# A nanobody against an AsnC family transcriptional regulator

The target is a bacterial AsnC family transcriptional regulator.

Target sequence: MAISAYALVRISPNKVKTVVQEARKIPGVKVVHPVTGPYDAIIYLEAADMKELGKVILAEIHGLDGVIDTTTCLVVEYD

Starting nanobody, numbered sequentially along the chain: QVQLVESGGGLVQPGGSLRLSCAASGSTFSKIAIGWYRQAPGKQRELVAHIANEHNIYYADSVKGRFTISRDNAKNTVYLQMNSLKPEDTAVYYCNEIEWFLKIGDKYLSEPGDSWGQGTQVTVSS

This is the structural model for those sequences.
């Protein structure tokens, strides 16, 4: 069962454009928006399961130069 | 494939310090996230800290501010500096690969690698 998530990302001030550009290249990343507020970008991701999602966030997103911290919001469906 | 060996444990008084070492063999060490875990008698193993790189470091609330995890890729070693030790820190400490990790609000979800070393005993008592 596929899952959808939003990663809320804090980024070093001089690195936002670069992180956004590189994040868009990561498999599973569907949309990347730089934003105002307490975070610097919001990334929409799709993954096959929690393990795949956790690997992308740990290795690929945190691997980008300038990423300080991430918090993940899982998309939930209500009946 | 990657073999991880823990060392540096011992007997120490409350308030004391120890530095644990997690030594690895293998050429991909710099690209894997390493976690320190501990298991007290009769309890489940718990994640204490992890490091993927200098900007991706995590601590359990119970050790935050007292423990520091660091990584020396030239020596293929991850360290856990444990300060201000308490009796409740008494446990066998293990290092392992972090296969994946997510922070969802205040919750942490992760899985370690499939195999565990022998660990290193830390005992904090007077």
């Amino acid at each position: 069962m596929a899952i959808s998530a939003y990663a809320l990302v804090r980024i070093s001030p001089n690195k936002v454009k670069t992180v956004v550009q590189e994040a868009r290249k990561i498999p599973g990343v569907k949309v990347v928006h730089p934003v105002t507020g307490p975070y610097d970008a919001i990334i929409y991701l799709e993954a096959a399961d929690m393990k795949e999602l956790g690997k992308v966030i740990l290795a690929e997103i945190h691997g980008l130069d300038g990423v300080i911290d991430t918090t993940t919001c899982l998309v939930v469906e209500y009946d | 494939q990657v073999q991880l060996v823990e060392s540096g444990g011992g007997l120490v008084q409350p308030g004391g310090s120890l530095r644990l070492s997690c030594a690895a063999s293998g050429s991909t060490f710099s690209k894997i996230a390493i976690g320190w875990y501990r298991q007290a008698p009769g309890k489940q193993r718990e994640l204490v800290a992890h490091i993927a790189n200098e900007h991706n470091i995590y601590y359990a609330d119970s050790v935050k501010g007292r423990f520091t995890i660091s990584r020396d890729n030239a020596k293929n070693t991850v360290y856990l500096q444990m300060n201000s030790l308490k009796p409740e820190d008494t446990a066998v400490y293990y290092c392992n690969e972090i296969e994946w990790f997510l922070k969802i609000g205040d919750k942490y979800l992760s899985e370690p690698g499939d195999s565990w070393g022998q660990g290193t005993q830390v005992t904090v008592s007077s």

All structures here are computed, and every statement about binding is a prediction from a modelled interface, not a measurement.

## The CDR loops along the target's helical face

The first candidate carries L109I in the binder's CDR3, where L109 only grazes target M50. The modelled interaction is essentially unchanged. I109 makes the same light contact, which suggests that the branching of this peripheral side chain matters little. The starting design remains the parent sequence, on which the next candidate is built.

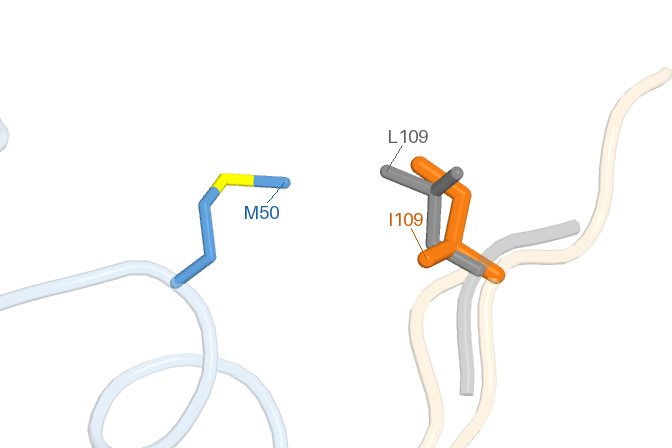
L109I beside target M50, with the old side chain in gray, the new one in orange and target residues in blue. In every panel, a dashed line is a polar contact in that particular model; the discussion ignores those that don't recur across predictions.

The next candidate is A52D+G105D. Binder A52, in CDR2, brushes target L58, while G105, in CDR3, lies lightly against target T71 and T72. The modelled interaction gets weaker, and the pair is dropped. No reliable pose emerges. A carboxylate beside a leucine could be costly to bury, and replacing glycine restricts the backbone, but the two effects cannot be separated here.

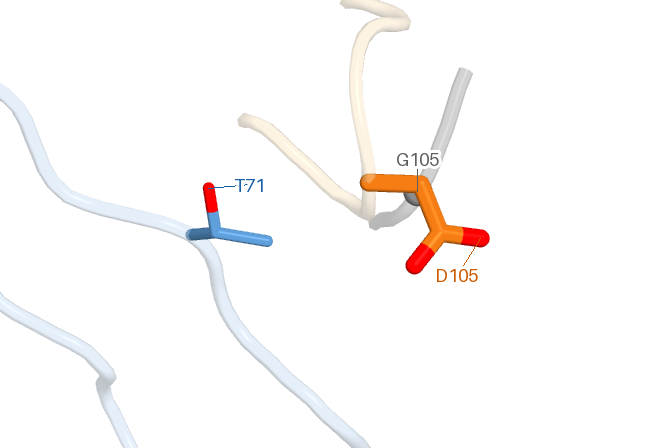
G105D near target T71.

F101S replaces a CDR3 ring that packs against target L58. This strengthens the modelled interaction, and the candidate becomes the parent sequence. S101 makes only glancing contact with target G54, I57 and L58, so the new contacts do not explain the gain. The phenylalanine may simply be too bulky to sit comfortably against this helix.

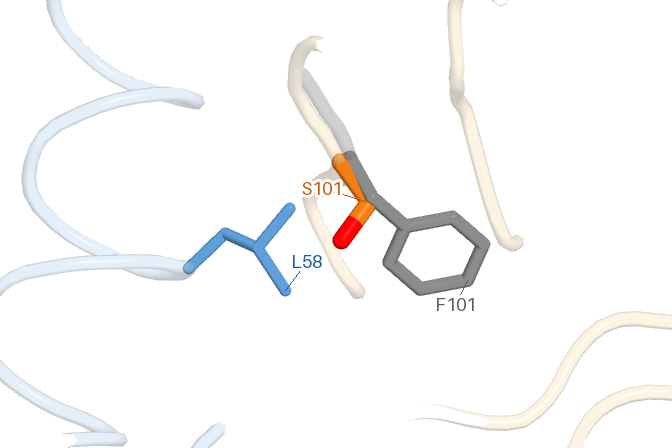
F101S beside target L58.

Binder I98, also in CDR3, rests on the same target L58. With I98L the modelled interaction gets weaker, so isoleucine stays. L98 has no persistent contact with the target. Moving the branch one carbon farther from the backbone probably takes the side chain out of reach of L58.

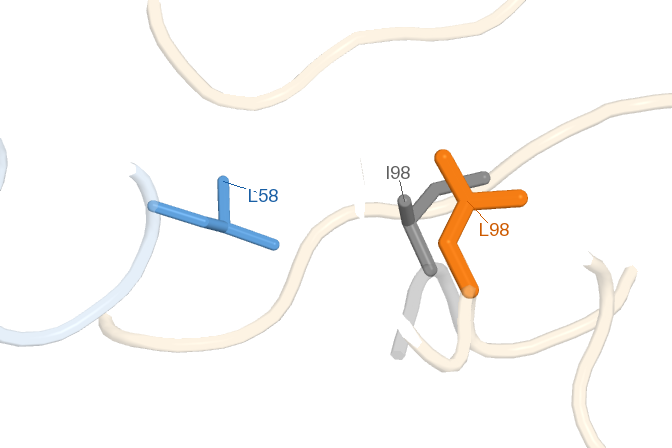
I98L near target L58.

K31R+A52L changes a CDR1 lysine with no lasting target contact and the CDR2 alanine that brushes target L58. The modelled interaction gets stronger, and both mutations enter the parent sequence. R31 still has no steady partner, whereas L52 packs against target H62. A longer nonpolar side chain plausibly fills space along the helix, although neither mutation is tested alone.

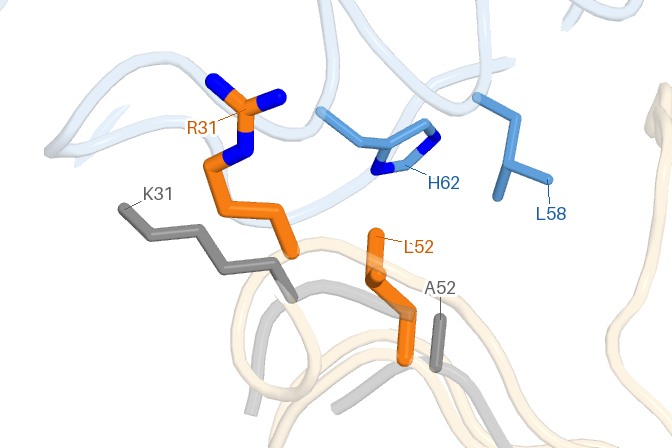
K31R+A52L, with target L58 and H62.

## The central stretch of CDR3

I104A shortens a binder side chain that packs against L74, on a target strand. The modelled interaction becomes much weaker, and the mutation is discarded. The candidate has no dependable pose. Alanine's methyl group is probably too short to cover L74, leaving a gap where isoleucine buries nonpolar surface.

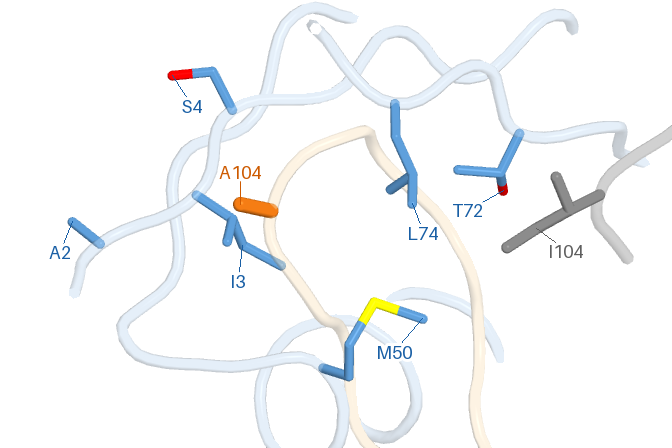
I104A laid onto the parent's pose, with target A2, I3, S4, M50, T72 and L74.

I104L replaces the same isoleucine on target L74 with its isomer. Again the modelled interaction is much weaker, and I104 is retained. L104 packs against target T72 and L74, and binder N56 gains a hydrogen bond to target D69, but binder E99 loses its packing on target K51. These contacts do not readily account for so large a loss. Isoleucine's β-branched shape, which suits an extended backbone, may matter as much as its hydrophobicity.

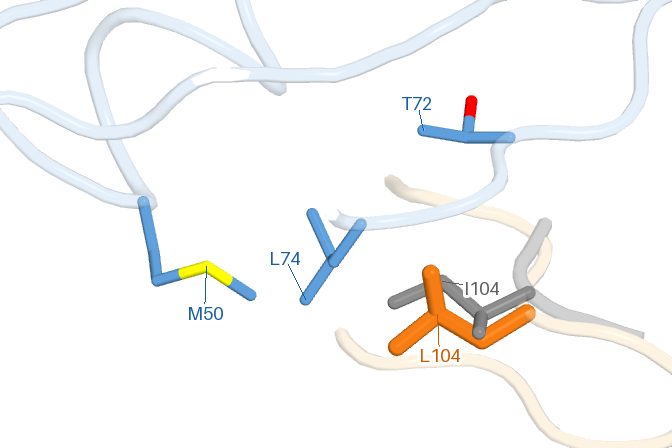
I104L with target M50, T72 and L74.

Binder W100 lies across K51, G54 and K55 of the target helix. W100Y greatly weakens the modelled interaction and is not kept. The tyrosine variant cannot be placed with confidence. Glycine leaves a flat opening on a helix, and the broad indole can cover both that opening and the nonpolar stems of the flanking lysines. A smaller ring probably covers too little.

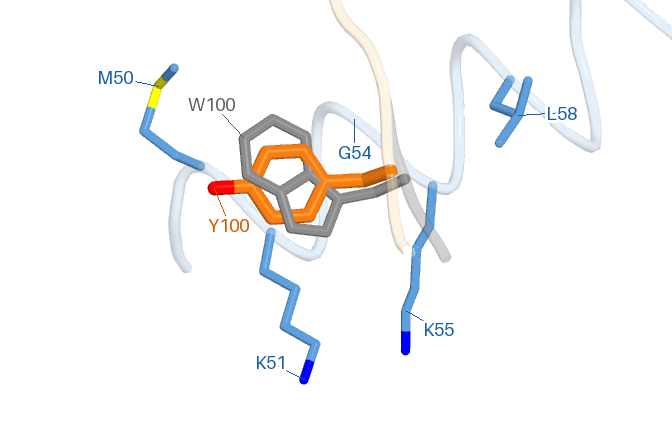
W100Y with target M50, K51, G54, K55 and L58.

S101L changes the binder serine that skims target G54, I57 and L58. The modelled interaction gets stronger, making this candidate the parent sequence. L101 packs against target L58, and binder N56 trades its hydrogen bond with target H62 for one with the backbone of target I68. Binder I98 and E99 lose their packing on target L58 and K51, respectively. Leucine seems to supply the nonpolar contact that serine lacks without the rigid bulk of phenylalanine.

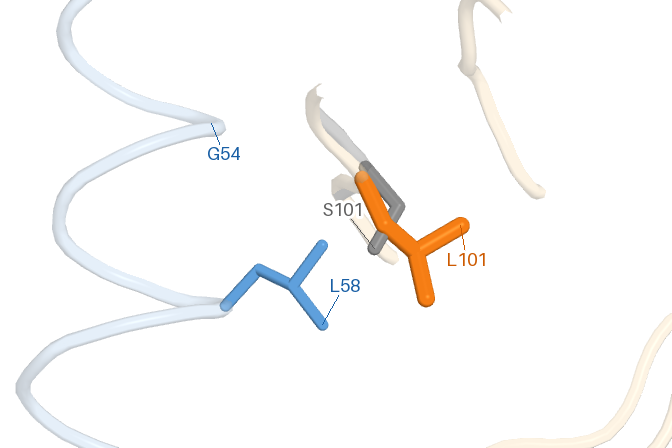
S101L beside target G54 and L58.

L102Y+K103R alters two CDR3 neighbours. Binder L102 nestles among target M50, L53, G54, I57 and T72, between helix and strand, while K103 forms a backbone-to-backbone hydrogen bond with target T72. The result is a much weaker modelled interaction, and the parent sequence stands. No trustworthy pose is found. Arginine could in principle keep the backbone bond, so crowding by tyrosine is a reasonable suspicion, but this pair cannot establish it.

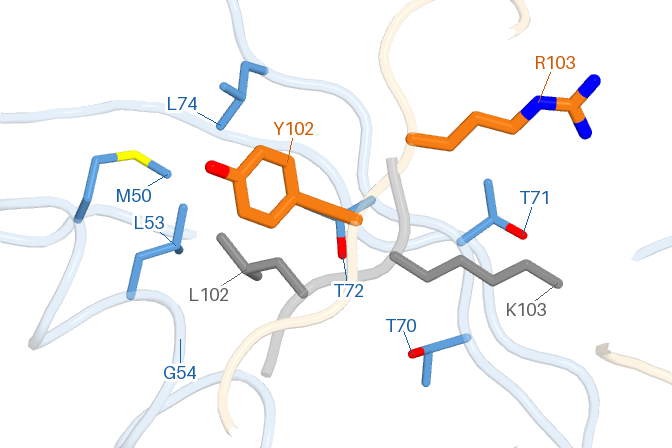
L102Y+K103R with target M50, L53, G54, T70, T71, T72 and L74.

## CDR1 and CDR3 around the helix and strand

The next candidate is R31Y+G105F. In the current parent sequence, binder R31 donates a hydrogen bond to the backbone of target G63, and G105 sits lightly against target T71 and T72. The modelled interaction weakens sharply, so neither mutation is adopted. Y31 makes no lasting contact, and F105 merely grazes target T71. The lost hydrogen bond, the loss of glycine's flexibility, or both could be responsible.

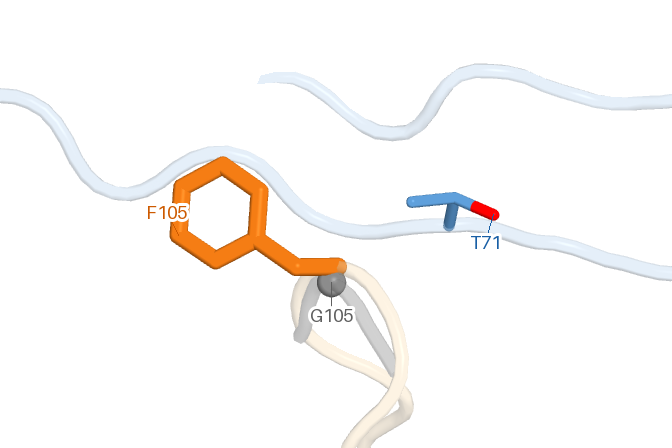
G105F beside target T71.

A33P changes a CDR1 alanine that packs against target L58. Here the modelled interaction gets weaker, and alanine is kept. P33 still packs against L58, so that contact offers no explanation. Proline removes a backbone NH and constrains the chain, and its ring may fit poorly where a methyl group is enough.

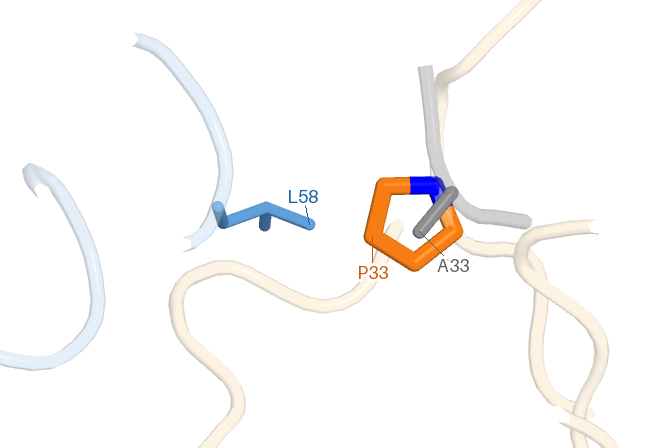
A33P beside target L58.

L101K replaces the binder leucine resting on target L58. A much weaker modelled interaction follows, and L101 stays. The model gives no convincing pose. Lysine would bring a charge to a nonpolar patch, on a helix that already carries target K51 and K55. That is probably more costly than the small, neutral serine tolerated earlier.

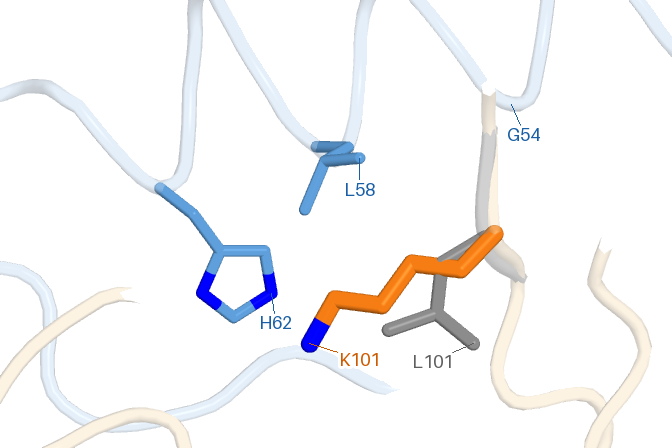
L101K with target G54, L58 and H62.

E111G removes a CDR3 side chain that only just reaches target K51. The modelled interaction gets stronger, and the candidate becomes the parent sequence. G111 has no steady target contact, but the binder's CDR2 rearranges: N53 now hydrogen-bonds to the backbone of target I68, H55 packs against target D69, and N56 moves its hydrogen bond from that backbone to D69. The glutamate evidently offers little despite the nearby lysine, and glycine may let the binder settle differently.

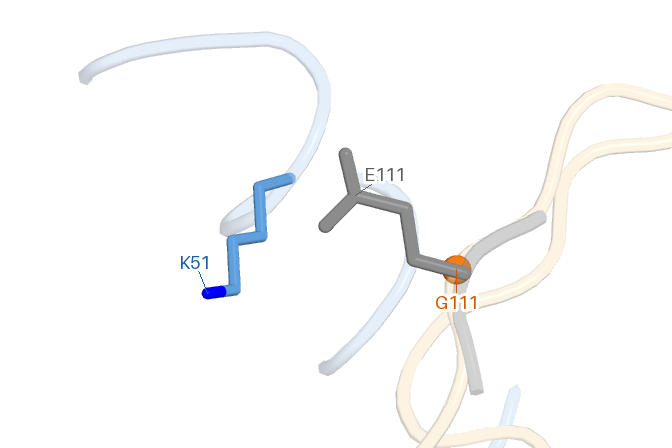
E111G near target K51.

## The nonpolar surface from target M50 to L74

L102Y now appears alone, replacing the binder leucine enclosed by target M50, L53, G54, I57 and T72. The modelled interaction gets much weaker, and the mutation is rejected. Y102 keeps contact with target M50, G54 and I57 but loses L53 and T72. The binder's CDR2 also gives up the contacts it has just gained, with N56 returning to the backbone of target I68. The ring is probably too long to seat in the pocket, and it suffices for a large loss without K103R.

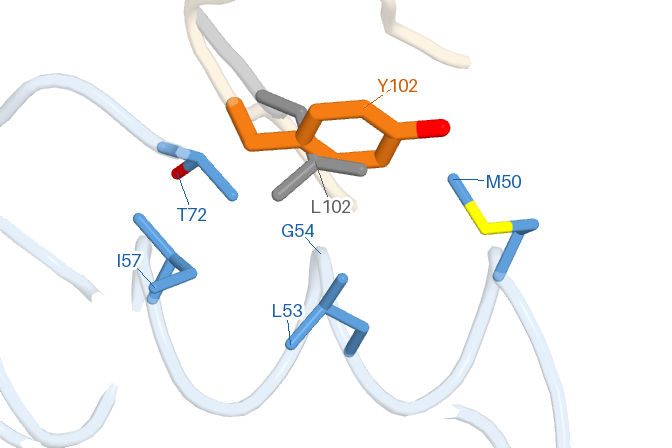
L102Y with target M50, L53, G54, I57 and T72.

Binder A33 by now only brushes target L58. With A33M, the modelled interaction gets weaker, leaving the parent sequence unchanged. M33 does pack against L58, but binder L52 loses its own packing there. Binder N53 and H55 lose their contacts with target I68 and D69, while N56 gains a bond to the I68 backbone. Methionine appears to displace its neighbours, and together with the proline result this suggests that position 33 has little spare room.

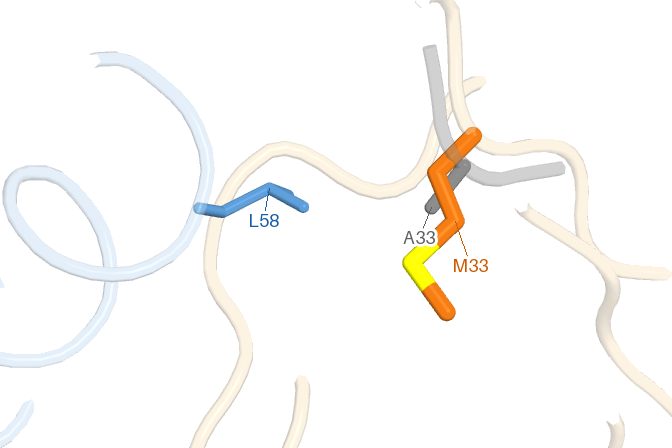
A33M beside target L58.

I104L is tried in this newer background, where binder I104 still packs against target L74. The modelled interaction is weaker, though by less than before, and isoleucine stays. L104 packs against target T72 instead of L74. In both backgrounds leucine shifts toward T72, which suggests that it fills this site differently and less well.

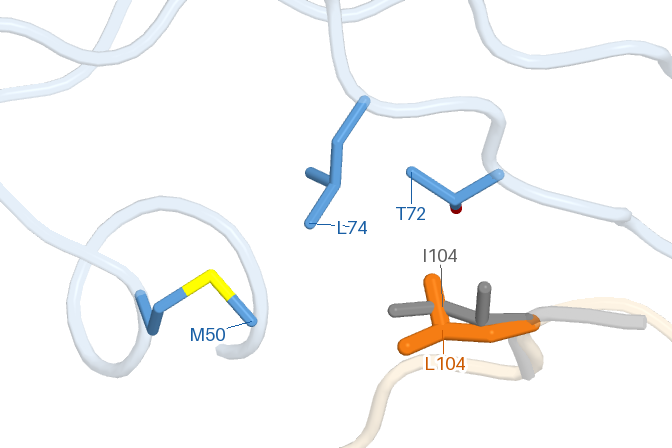
I104L with target M50, T72 and L74.

## What the target asks of a binder

The best design is the parent sequence established by E111G. It differs from the start by K31R+A52L+F101L+E111G, and its modelled interaction is much stronger, with a confidently predicted interface.

Final sequence: QVQLVESGGGLVQPGGSLRLSCAASGSTFSRIAIGWYRQAPGKQRELVAHILNEHNIYYADSVKGRFTISRDNAKNTVYLQMNSLKPEDTAVYYCNEIEWLLKIGDKYLSGPGDSWGQGTQVTVSS

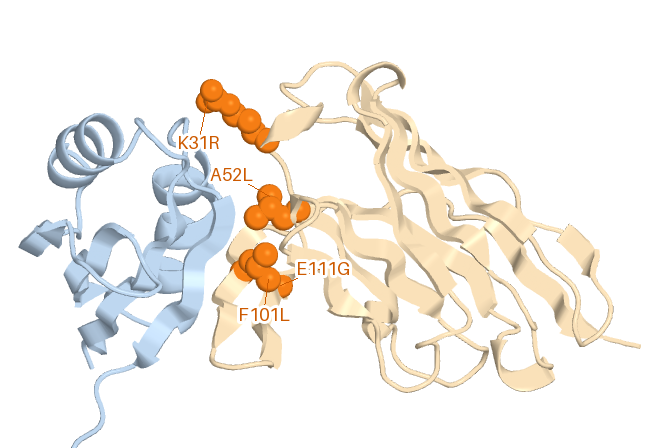
The final complex, with the target in pale blue, the binder in pale orange and the side chains that differ from the start as orange spheres.

The predictions favor a closely fitted, largely nonpolar CDR3. Binder position 100 prefers tryptophan's broad ring over target K51, G54 and K55. Position 101 does best with leucine, which packs against target L58 while its backbone hydrogen-bonds to target G54. Position 102 suits a leucine in the pocket between helix and strand, and position 104 an isoleucine against target L74.

Polar contacts frame this core in the final model. Binder E99 forms salt bridges with target K51 and K55, while binder K103 pairs with target D69 and keeps its backbone bond to target T72. In CDR2, L52 covers target L58 and H62, and N53, H55 and N56 engage target I68 and D69. These assignments rest mainly on the structure, since none of these residues is mutated on its own.

The predictions also favor alanine at binder position 33, isoleucine at 98 and glycine at 111. Glycine at 105 is the cautious choice, although its replacements are tested only in pairs. They disfavor lysine or phenylalanine at 101, tyrosine at 100 or 102, and alanine or leucine at 104. On this surface, side-chain shape appears to count for more than added bulk, and even exchanging isoleucine for leucine can weaken predicted binding.